Engineer: The target is a NIPSNAP protein from Flavobacteriaceae.

Target sequence: MITCHLKYIIDPYQLAAFEDYSKRWIKIVNRLGGQHHGYFMPSEGANNIAYALFSFPSFADYENYRKKMFSKDDKECVEAFKIAEDTRCIISYERNFLRPVFE

Starting nanobody sequence: EVQLVESGGGVVQPGGSLRLSCAASGFTDNDRSMYWYRQAAGIERELIASIDYEGSTVYVKSVKGRFTISRDNSENTMYLQMNSLRAEDTGLYYCAKSQFIDDPDPDSEFPFKLYWGQGTLVTVSS

Predicted starting complex, target first:
């Protein structure tokens, strides 16, 4: 199992757009064979940093997800990406792959 | 090969007006959003306005009510009407447009990339 960690630098004036983006991606990742652990929005402290965590059984499953998420034929993905494109709510992102540890 | 060419920058007094233009060519996706950014000396580029293909607009607070973004889809051209100009509006104004990327970088989060013009200088001074 691999876990993808995303750190987002977001436009604090576009938090509502990023939240809509986030809710859509939770559903999309779960539909496309992942397990989404949630988006974590600013609360106390910095007003422009958010995180997301999701897992796939293997890197091969993640690569298949990547192919599907970028397909022009997947309307849910296209609509979700249009939010980020039109509003520019995501200024930058950093992706790391992690090995999860559970009891 | 994509190109974005800005024009219309210049020197203007406070309270004055300027109209910027940006001509886009070589893009495979004509229906993508276009953007104006500005960069003051010593500051990172900031988004100031965006417009989608259907004409929906987004403005940052500092320019809302003073600046108007528009586009002519038949000419692949975007405009920025800048009214009630202030000294703090001085800077380089960049046109940007997104394009769909068929084979994105493995680390990419998005299936689109922004392309930039070279910028046009606006100076607001007495």
């Amino acid at each position: 199992m691999i876990t993808c960690h995303l750190k987002y630098i977001i436009d604090p004036y576009q938090l509502a757009a990023f939240e809509d983006y986030s809710k859509r991606w939770i559903k999309i990742v779960n539909r496309l064979g992942g397990q989404h652990h949630g988006y974590f929005m600013p609360s106390e402290g910095a007003n422009n940093i958010a995180y997301a965590l999701f897992s796939f059984p293997s890197f091969a499953d993640y690569e298949n997800y990547r192919k599907k998420m970028f397909s022009k034929d997947d309307k849910e993905c296209v609509e979700a990406f249009k939010i980020a494109e039109d509003t520019r709510c995501i200024i930058s992102y950093e992706r790391n792959f992690l090995r999860p540890v559970f009891e | 090969e994509v190109q974005l060419v800005e024009s219309g920058g210049g020197v203007v007094q406070p309270g004055g007006s300027l109209r910027l233009s940006c001509a886009a060519s070589g893009f495979t996706d004509n229906d993508r959003s276009m953007y104006w950014y500005r960069q003051a000396a010593g500051i990172e580029r900031e988004l100031i306005a965006s417009i989608d293909y259907e004409g929906s607009t987004v403005y940052v607070k500092s320019v809302k009510g003073r600046f108007t973004i528009s586009r002519d889809n038949s000419e692949n051209t975007m405009y920025l009407q800048m009214n009630s100009l202030r000294a703090e509006d001085t800077g380089l104004y960049y046109c940007a447009k997104s394009q769909f990327i068929d084979d994105p970088d493995p680390d990419s989060e998005f299936p689109f990339k922004l392309y930039w013009g070279q910028g046009t200088l606006v100076t607001v001074s007495s």

Analyst: Every structure and effect described here rests on a computed prediction, not a measurement.

Engineer: Suppose someone makes the replacement Asp102Ser in the binder's CDR3. Is that an upgrade?

Analyst: No, the prediction is more of a wash. Asp102 only grazes target Lys72 and serine finds no lasting partner, so little seems to be at stake. The start remains the parent sequence, the best design so far, against which each step is judged.

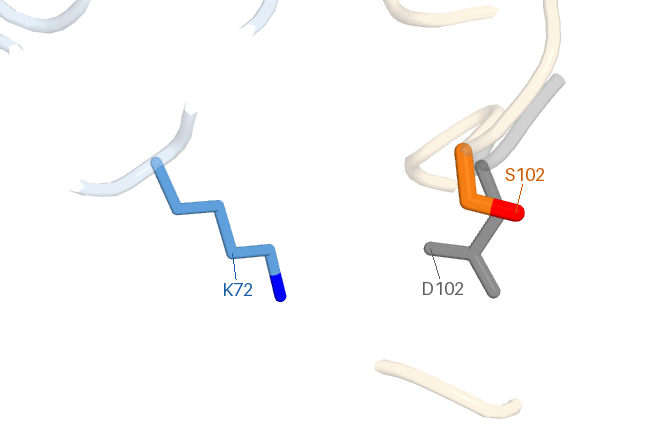
Asp102Ser near target Lys72, with the old side chain gray, the new one orange and target residues blue. In every panel, a dashed line is a polar contact in that particular model; the text goes by what most predictions agree on, which may be fewer bonds.

Engineer: Does binding rise after Ser108Tyr, also in CDR3?

Analyst: No, it is predicted to fall. Ser108 makes backbone hydrogen bonds with target Arg66 and Arg95, whereas the tyrosine variant cannot be placed reliably. A bulky ring may not fit here.

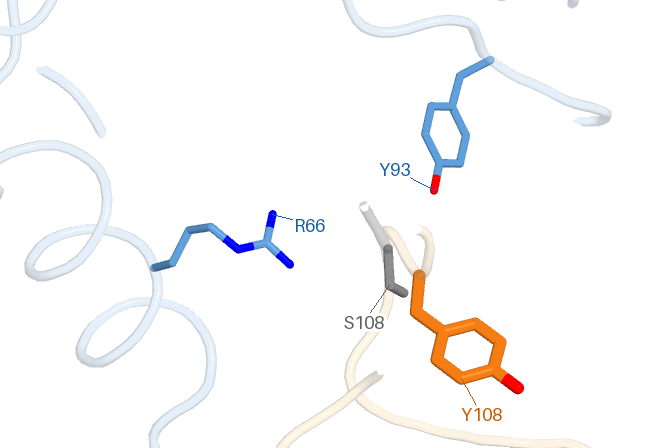
Ser108Tyr with target Arg66 and Tyr93.

Engineer: How does Pro111Val in CDR3 change engagement with the target?

Analyst: It greatly weakens predicted engagement. Pro111 rests against target Phe70 and Phe81, and with valine the binding arrangement becomes uncertain. Valine is hydrophobic too, so proline's shape and backbone constraint probably matter.

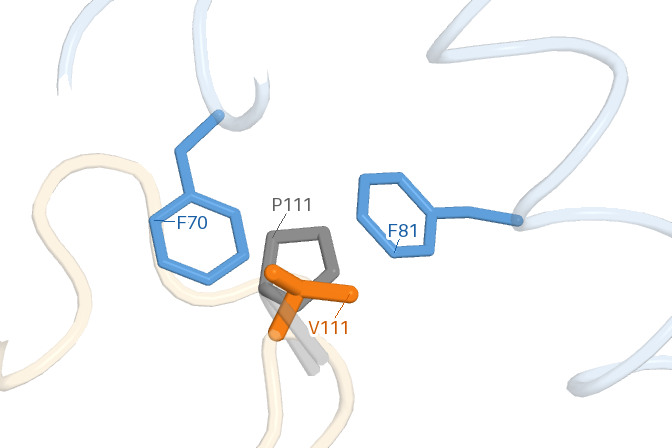
Pro111Val laid onto the parent's pose, beside target Phe70 and Phe81.

Engineer: Does Pro106Asn, in the same loop, favour or disfavour binding?

Analyst: It does neither in the prediction, so the parent sequence stands. Asparagine keeps the backbone hydrogen bond to target Arg66 and adds one to Arg95. Binder Asp107 and Ser108 lose theirs to Arg95, with Asp107 switching to target Tyr93, so the bonds are mostly reshuffled.

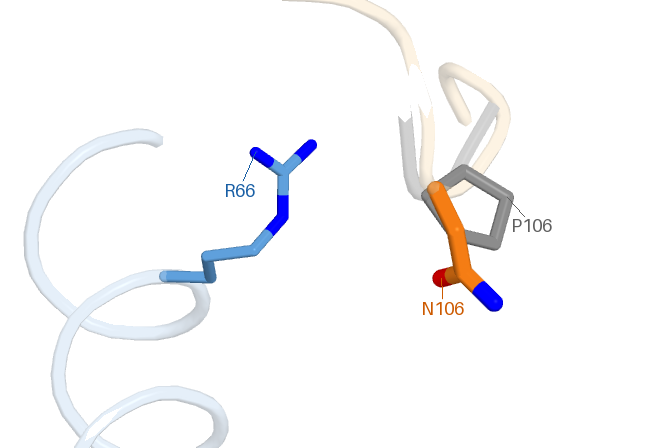
Pro106Asn beside target Arg66.

Engineer: If Phe110Tyr is adopted in CDR3, is it worth keeping?

Analyst: No, predicted binding declines. Phe110 nestles among target Tyr21, Phe81, Ala84, Ile90 and Tyr93, while the variant has no dependable placement. This largely hydrophobic pocket probably accommodates an added hydroxyl poorly.

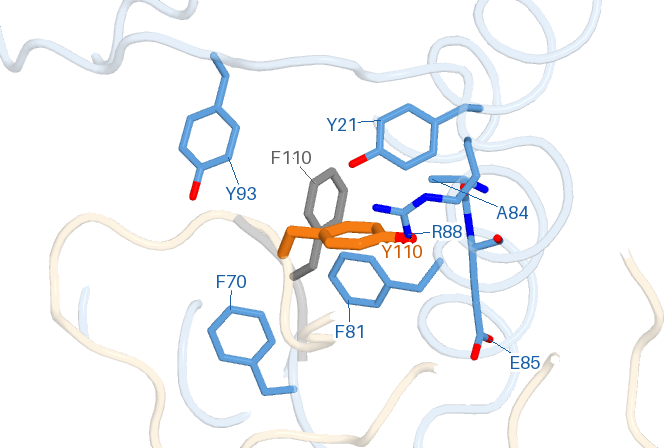
Phe110Tyr among target residues including Tyr21, Phe81, Ala84 and Tyr93.

Engineer: Suppose Asp52Thr goes into CDR2. Is that an upgrade?

Analyst: Yes, a large predicted upgrade, and this becomes the parent sequence. Asp52 holds a negative charge close to target Asp86, whereas neutral threonine sits against that helix residue. Relief from repulsion likely explains the gain, which comes even though binder Ser108 and Glu109 lose hydrogen bonds to target Arg95 and Tyr8, respectively.

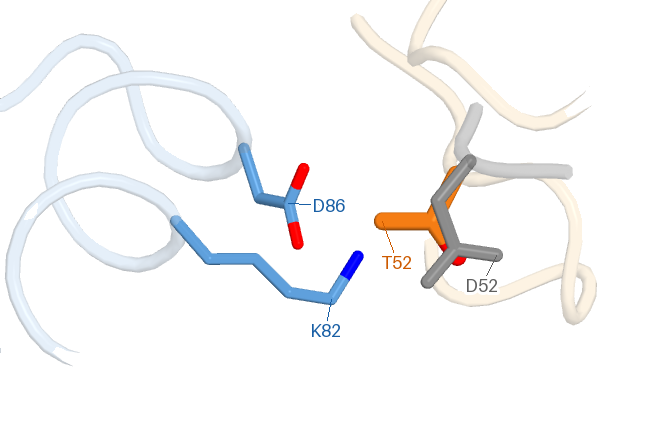
Asp52Thr with target Lys82 and Asp86.

Engineer: Determine whether binding rises after Ser33Gln in CDR1.

Analyst: No, predicted binding falls sharply. Ser33 hydrogen-bonds to target Asp86. Glutamine lies against that residue and bonds to its backbone, while binder Ser50 loses its own bond there. The longer side chain may crowd a spot that suits serine.

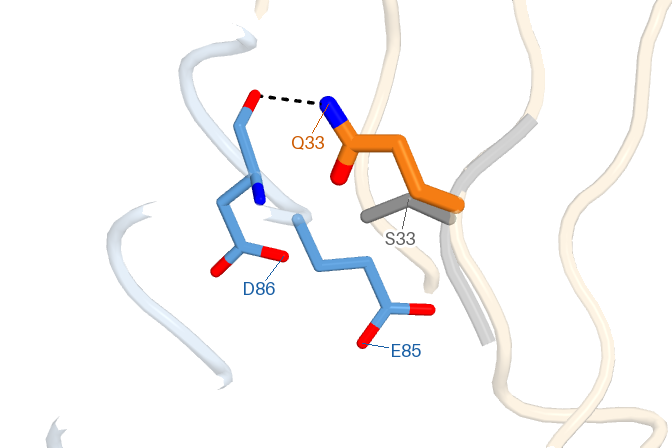
Ser33Gln beside target Glu85 and Asp86.

Engineer: How does Asp29Gly, also in CDR1, change engagement?

Analyst: It leaves modelled engagement about the same and is not carried forward. Neither residue touches the target consistently, and a new salt bridge between binder Asp102 and target Lys72 brings no evident benefit.

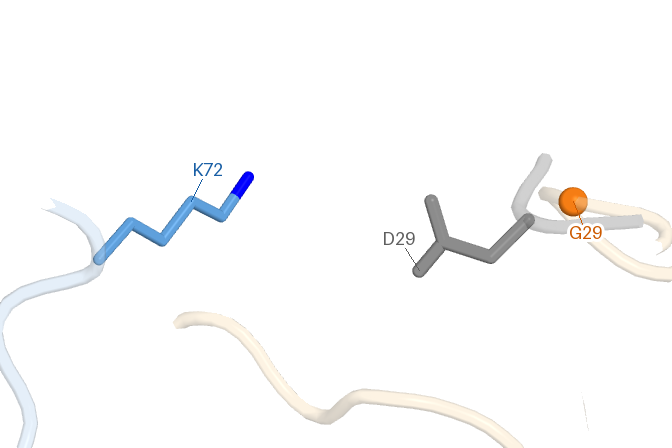
Asp29Gly with target Lys72.

Engineer: Comment on whether Phe100Trp in CDR3 favours or disfavours binding.

Analyst: It favours predicted binding and joins the parent sequence. Phe100 leans on Lys72 in a target loop. Tryptophan instead covers target Val78, Phe81 and Glu85 along a helix and hydrogen-bonds to Glu85, plausibly helped by its broad ring and NH donor. Elsewhere, binder Tyr37 and Glu109 gain hydrogen bonds to target Arg88 and Tyr8, and binder Asp102 gains a salt bridge to Lys72, though binder Arg32 loses its packing against Glu85.

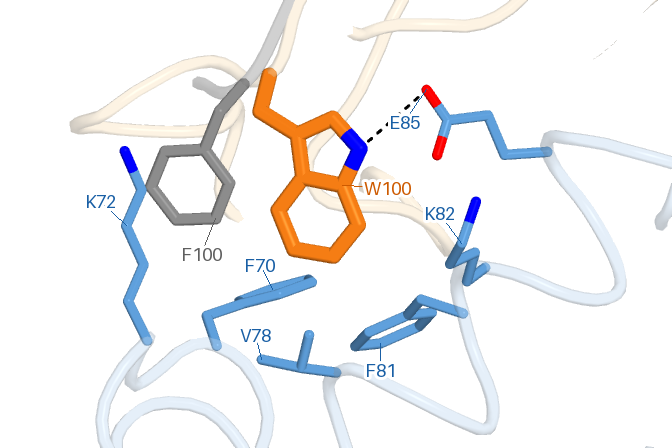
Phe100Trp with target residues including Lys72, Val78, Phe81 and Glu85.

Engineer: If the next step is Trp100His, is that worth keeping?

Analyst: No, predicted binding declines steeply. Histidine gives up the helix contacts and rests on target Lys72, and hydrogen bonds to target Tyr8, Arg88 and Arg95 disappear elsewhere. Histidine also has a ring NH, which suggests that tryptophan's size and hydrophobic surface matter.

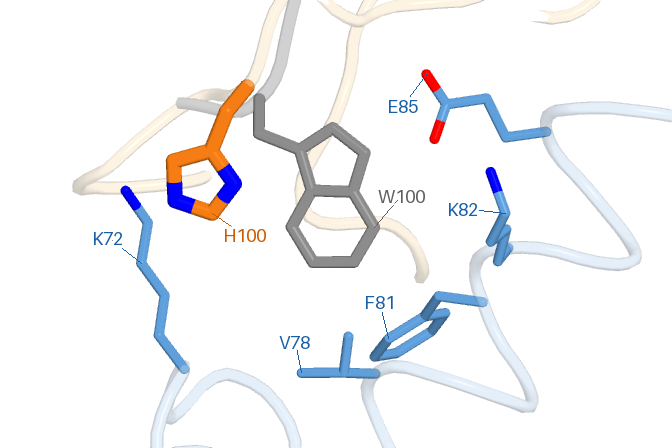
Trp100His with target residues including Lys72, Val78, Phe81 and Glu85.

Engineer: Suppose someone swaps in Glu109Leu in CDR3. Is that an upgrade?

Analyst: Yes, a predicted upgrade, and it enters the parent sequence. Leucine keeps glutamate's packing against target strand residues Leu6 and Tyr93 and the backbone hydrogen bond to Tyr93. It gives up a hydrogen bond to target Tyr8 and a salt bridge with Arg95. Those polar contacts may not repay the cost of partly burying a charge on a hydrophobic surface.

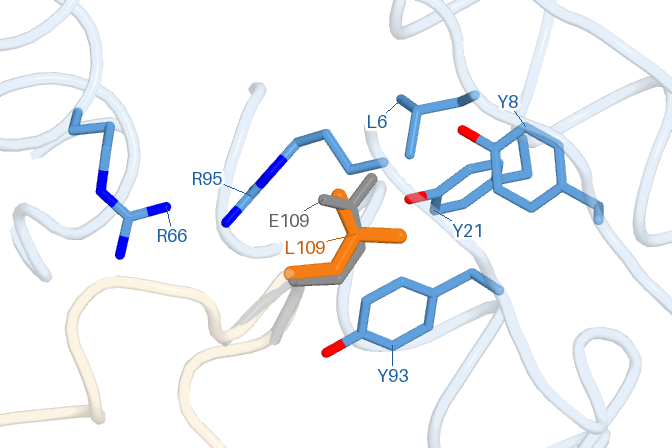
Glu109Leu among target residues including Leu6, Tyr8, Tyr93 and Arg95.

Engineer: Does binding rise after Ser108Gly, next door?

Analyst: No, predicted binding stays flat, and serine remains. Glycine preserves the backbone hydrogen bond to target Arg66, though binder Phe110 loses contact with target Tyr93. Taken with the tyrosine result, this suggests a position that works through its backbone and prefers small residues.

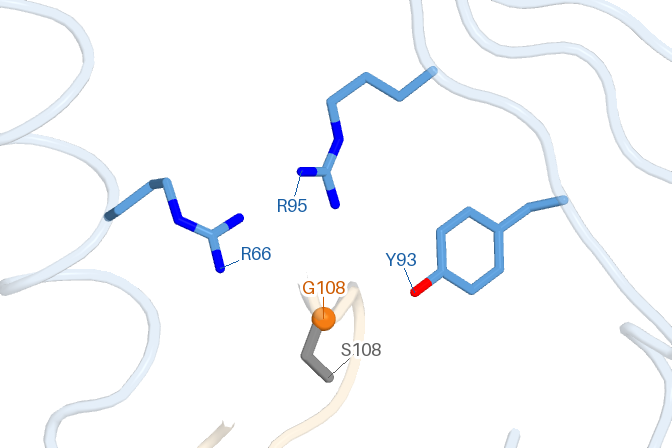
Ser108Gly with target Arg66, Tyr93 and Arg95.

Engineer: How does Asp107Gln in CDR3 affect engagement?

Analyst: Computed engagement is essentially unchanged, so aspartate stays. Both residues make a backbone hydrogen bond with target Arg95, and the negative charge appears dispensable.

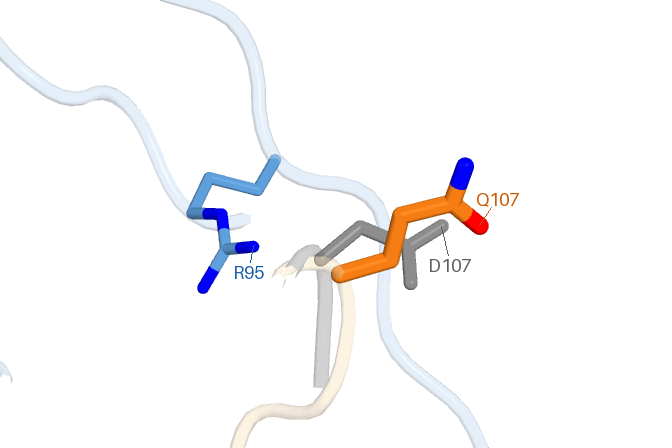
Asp107Gln beside target Arg95.

Engineer: Does Pro111Met in CDR3 favour or disfavour binding?

Analyst: It disfavours predicted binding. Methionine retains proline's contacts with target Phe70 and Phe81 and also reaches Lys72, but binder Phe110 loses contact with target Tyr93. As with valine, hydrophobicity seems unable to substitute for proline's shaping of the loop.

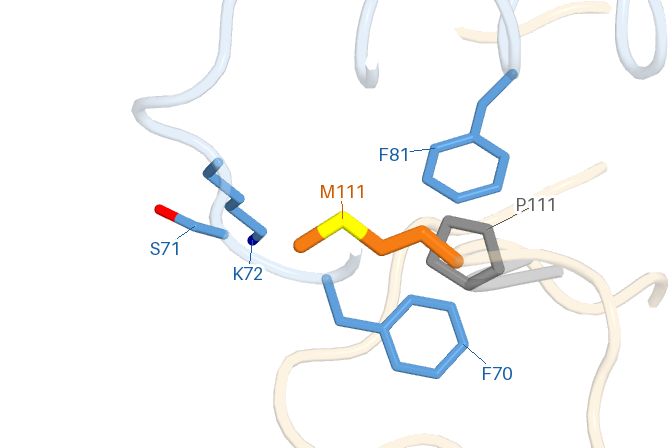
Pro111Met with target Phe70, Ser71, Lys72 and Phe81.

Engineer: If Phe112Arg is adopted in CDR3, is it worth keeping?

Analyst: No, predicted binding declines greatly. Phe112 lies against target Phe81, Ala84 and Glu85. Arginine loses that packing and brings a positive charge near target Arg88, which probably repels it. Binder Tyr35 and Trp100 also lose hydrogen bonds to Glu85, and new salt bridges elsewhere do not appear to compensate.

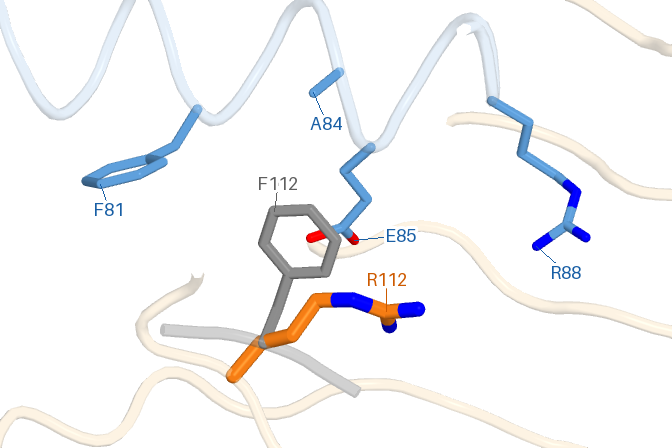
Phe112Arg with target Phe81, Ala84, Glu85 and Arg88.

Engineer: Suppose the replacement is Phe112Ile. Is that an upgrade?

Analyst: No, a large predicted downgrade. Isoleucine still touches target Phe81 and Glu85 but misses Ala84. Binder Trp100 loses its hold on Glu85, and binder Asp102 its salt bridge to target Lys72. With no charge introduced, the missing flat ring is the likely problem shared by both replacements.

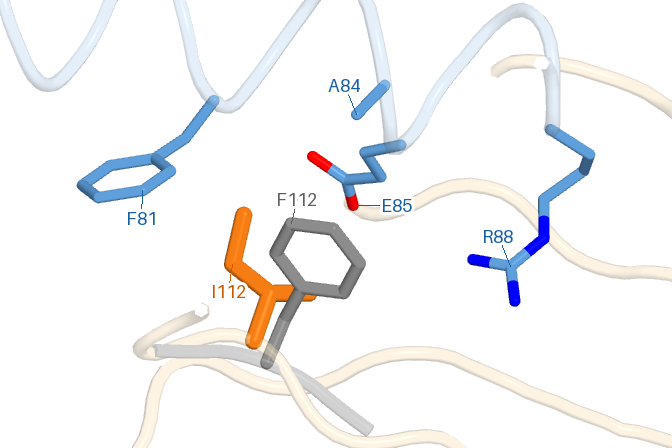
Phe112Ile with target Phe81, Ala84, Glu85 and Arg88.

Engineer: Determine whether binding rises after Pro106Ser in CDR3.

Analyst: No, it is predicted to fall. The backbone hydrogen bond to target Arg66 survives, but binder Trp100 loses contact with target Phe81 and Glu85, and binder Arg32 nears the like-charged target Lys72. The loop may shift, although the local contacts do not explain why asparagine is tolerated in an earlier parent sequence.

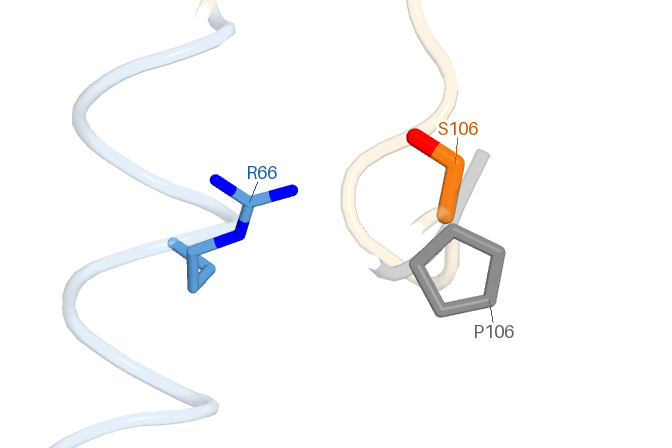
Pro106Ser beside target Arg66.

Engineer: Which design is best overall?

Analyst: The one carrying Asp52Thr, Phe100Trp and Glu109Leu. It has a confidently modelled interface and is predicted to bind far better than the start.

Its sequence: EVQLVESGGGVVQPGGSLRLSCAASGFTDNDRSMYWYRQAAGIERELIASITYEGSTVYVKSVKGRFTISRDNSENTMYLQMNSLRAEDTGLYYCAKSQWIDDPDPDSLFPFKLYWGQGTLVTVSS

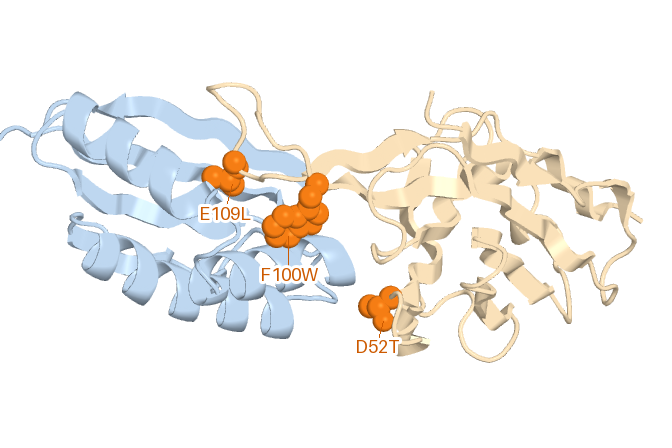
The whole final complex, with the target pale blue, the binder pale orange and side chains that differ from the start as orange spheres.

Engineer: What does this target want from a binder?

Analyst: The predictions favour a closely fitted hydrophobic CDR3. Binder Trp100, Phe110, Pro111 and Phe112 gather around target Phe81, while binder Leu109 covers target Leu6 and Tyr93. Binder positions 105 to 108 supply backbone hydrogen bonds to target Arg66 and Arg95, with some latitude at 107 and a small residue preferred at 108. Near target Asp86, small neutral polar side chains fare best, namely binder Ser33 and Thr52.

On the binder, the predictions argue against a negative charge at 52, a long side chain at 33, a smaller ring at 100, serine at 106, bulk at 108 and a hydroxyl on the ring at 110. They also favour keeping proline at 111 and phenylalanine at 112, where even the hydrophobic replacements tried fall short.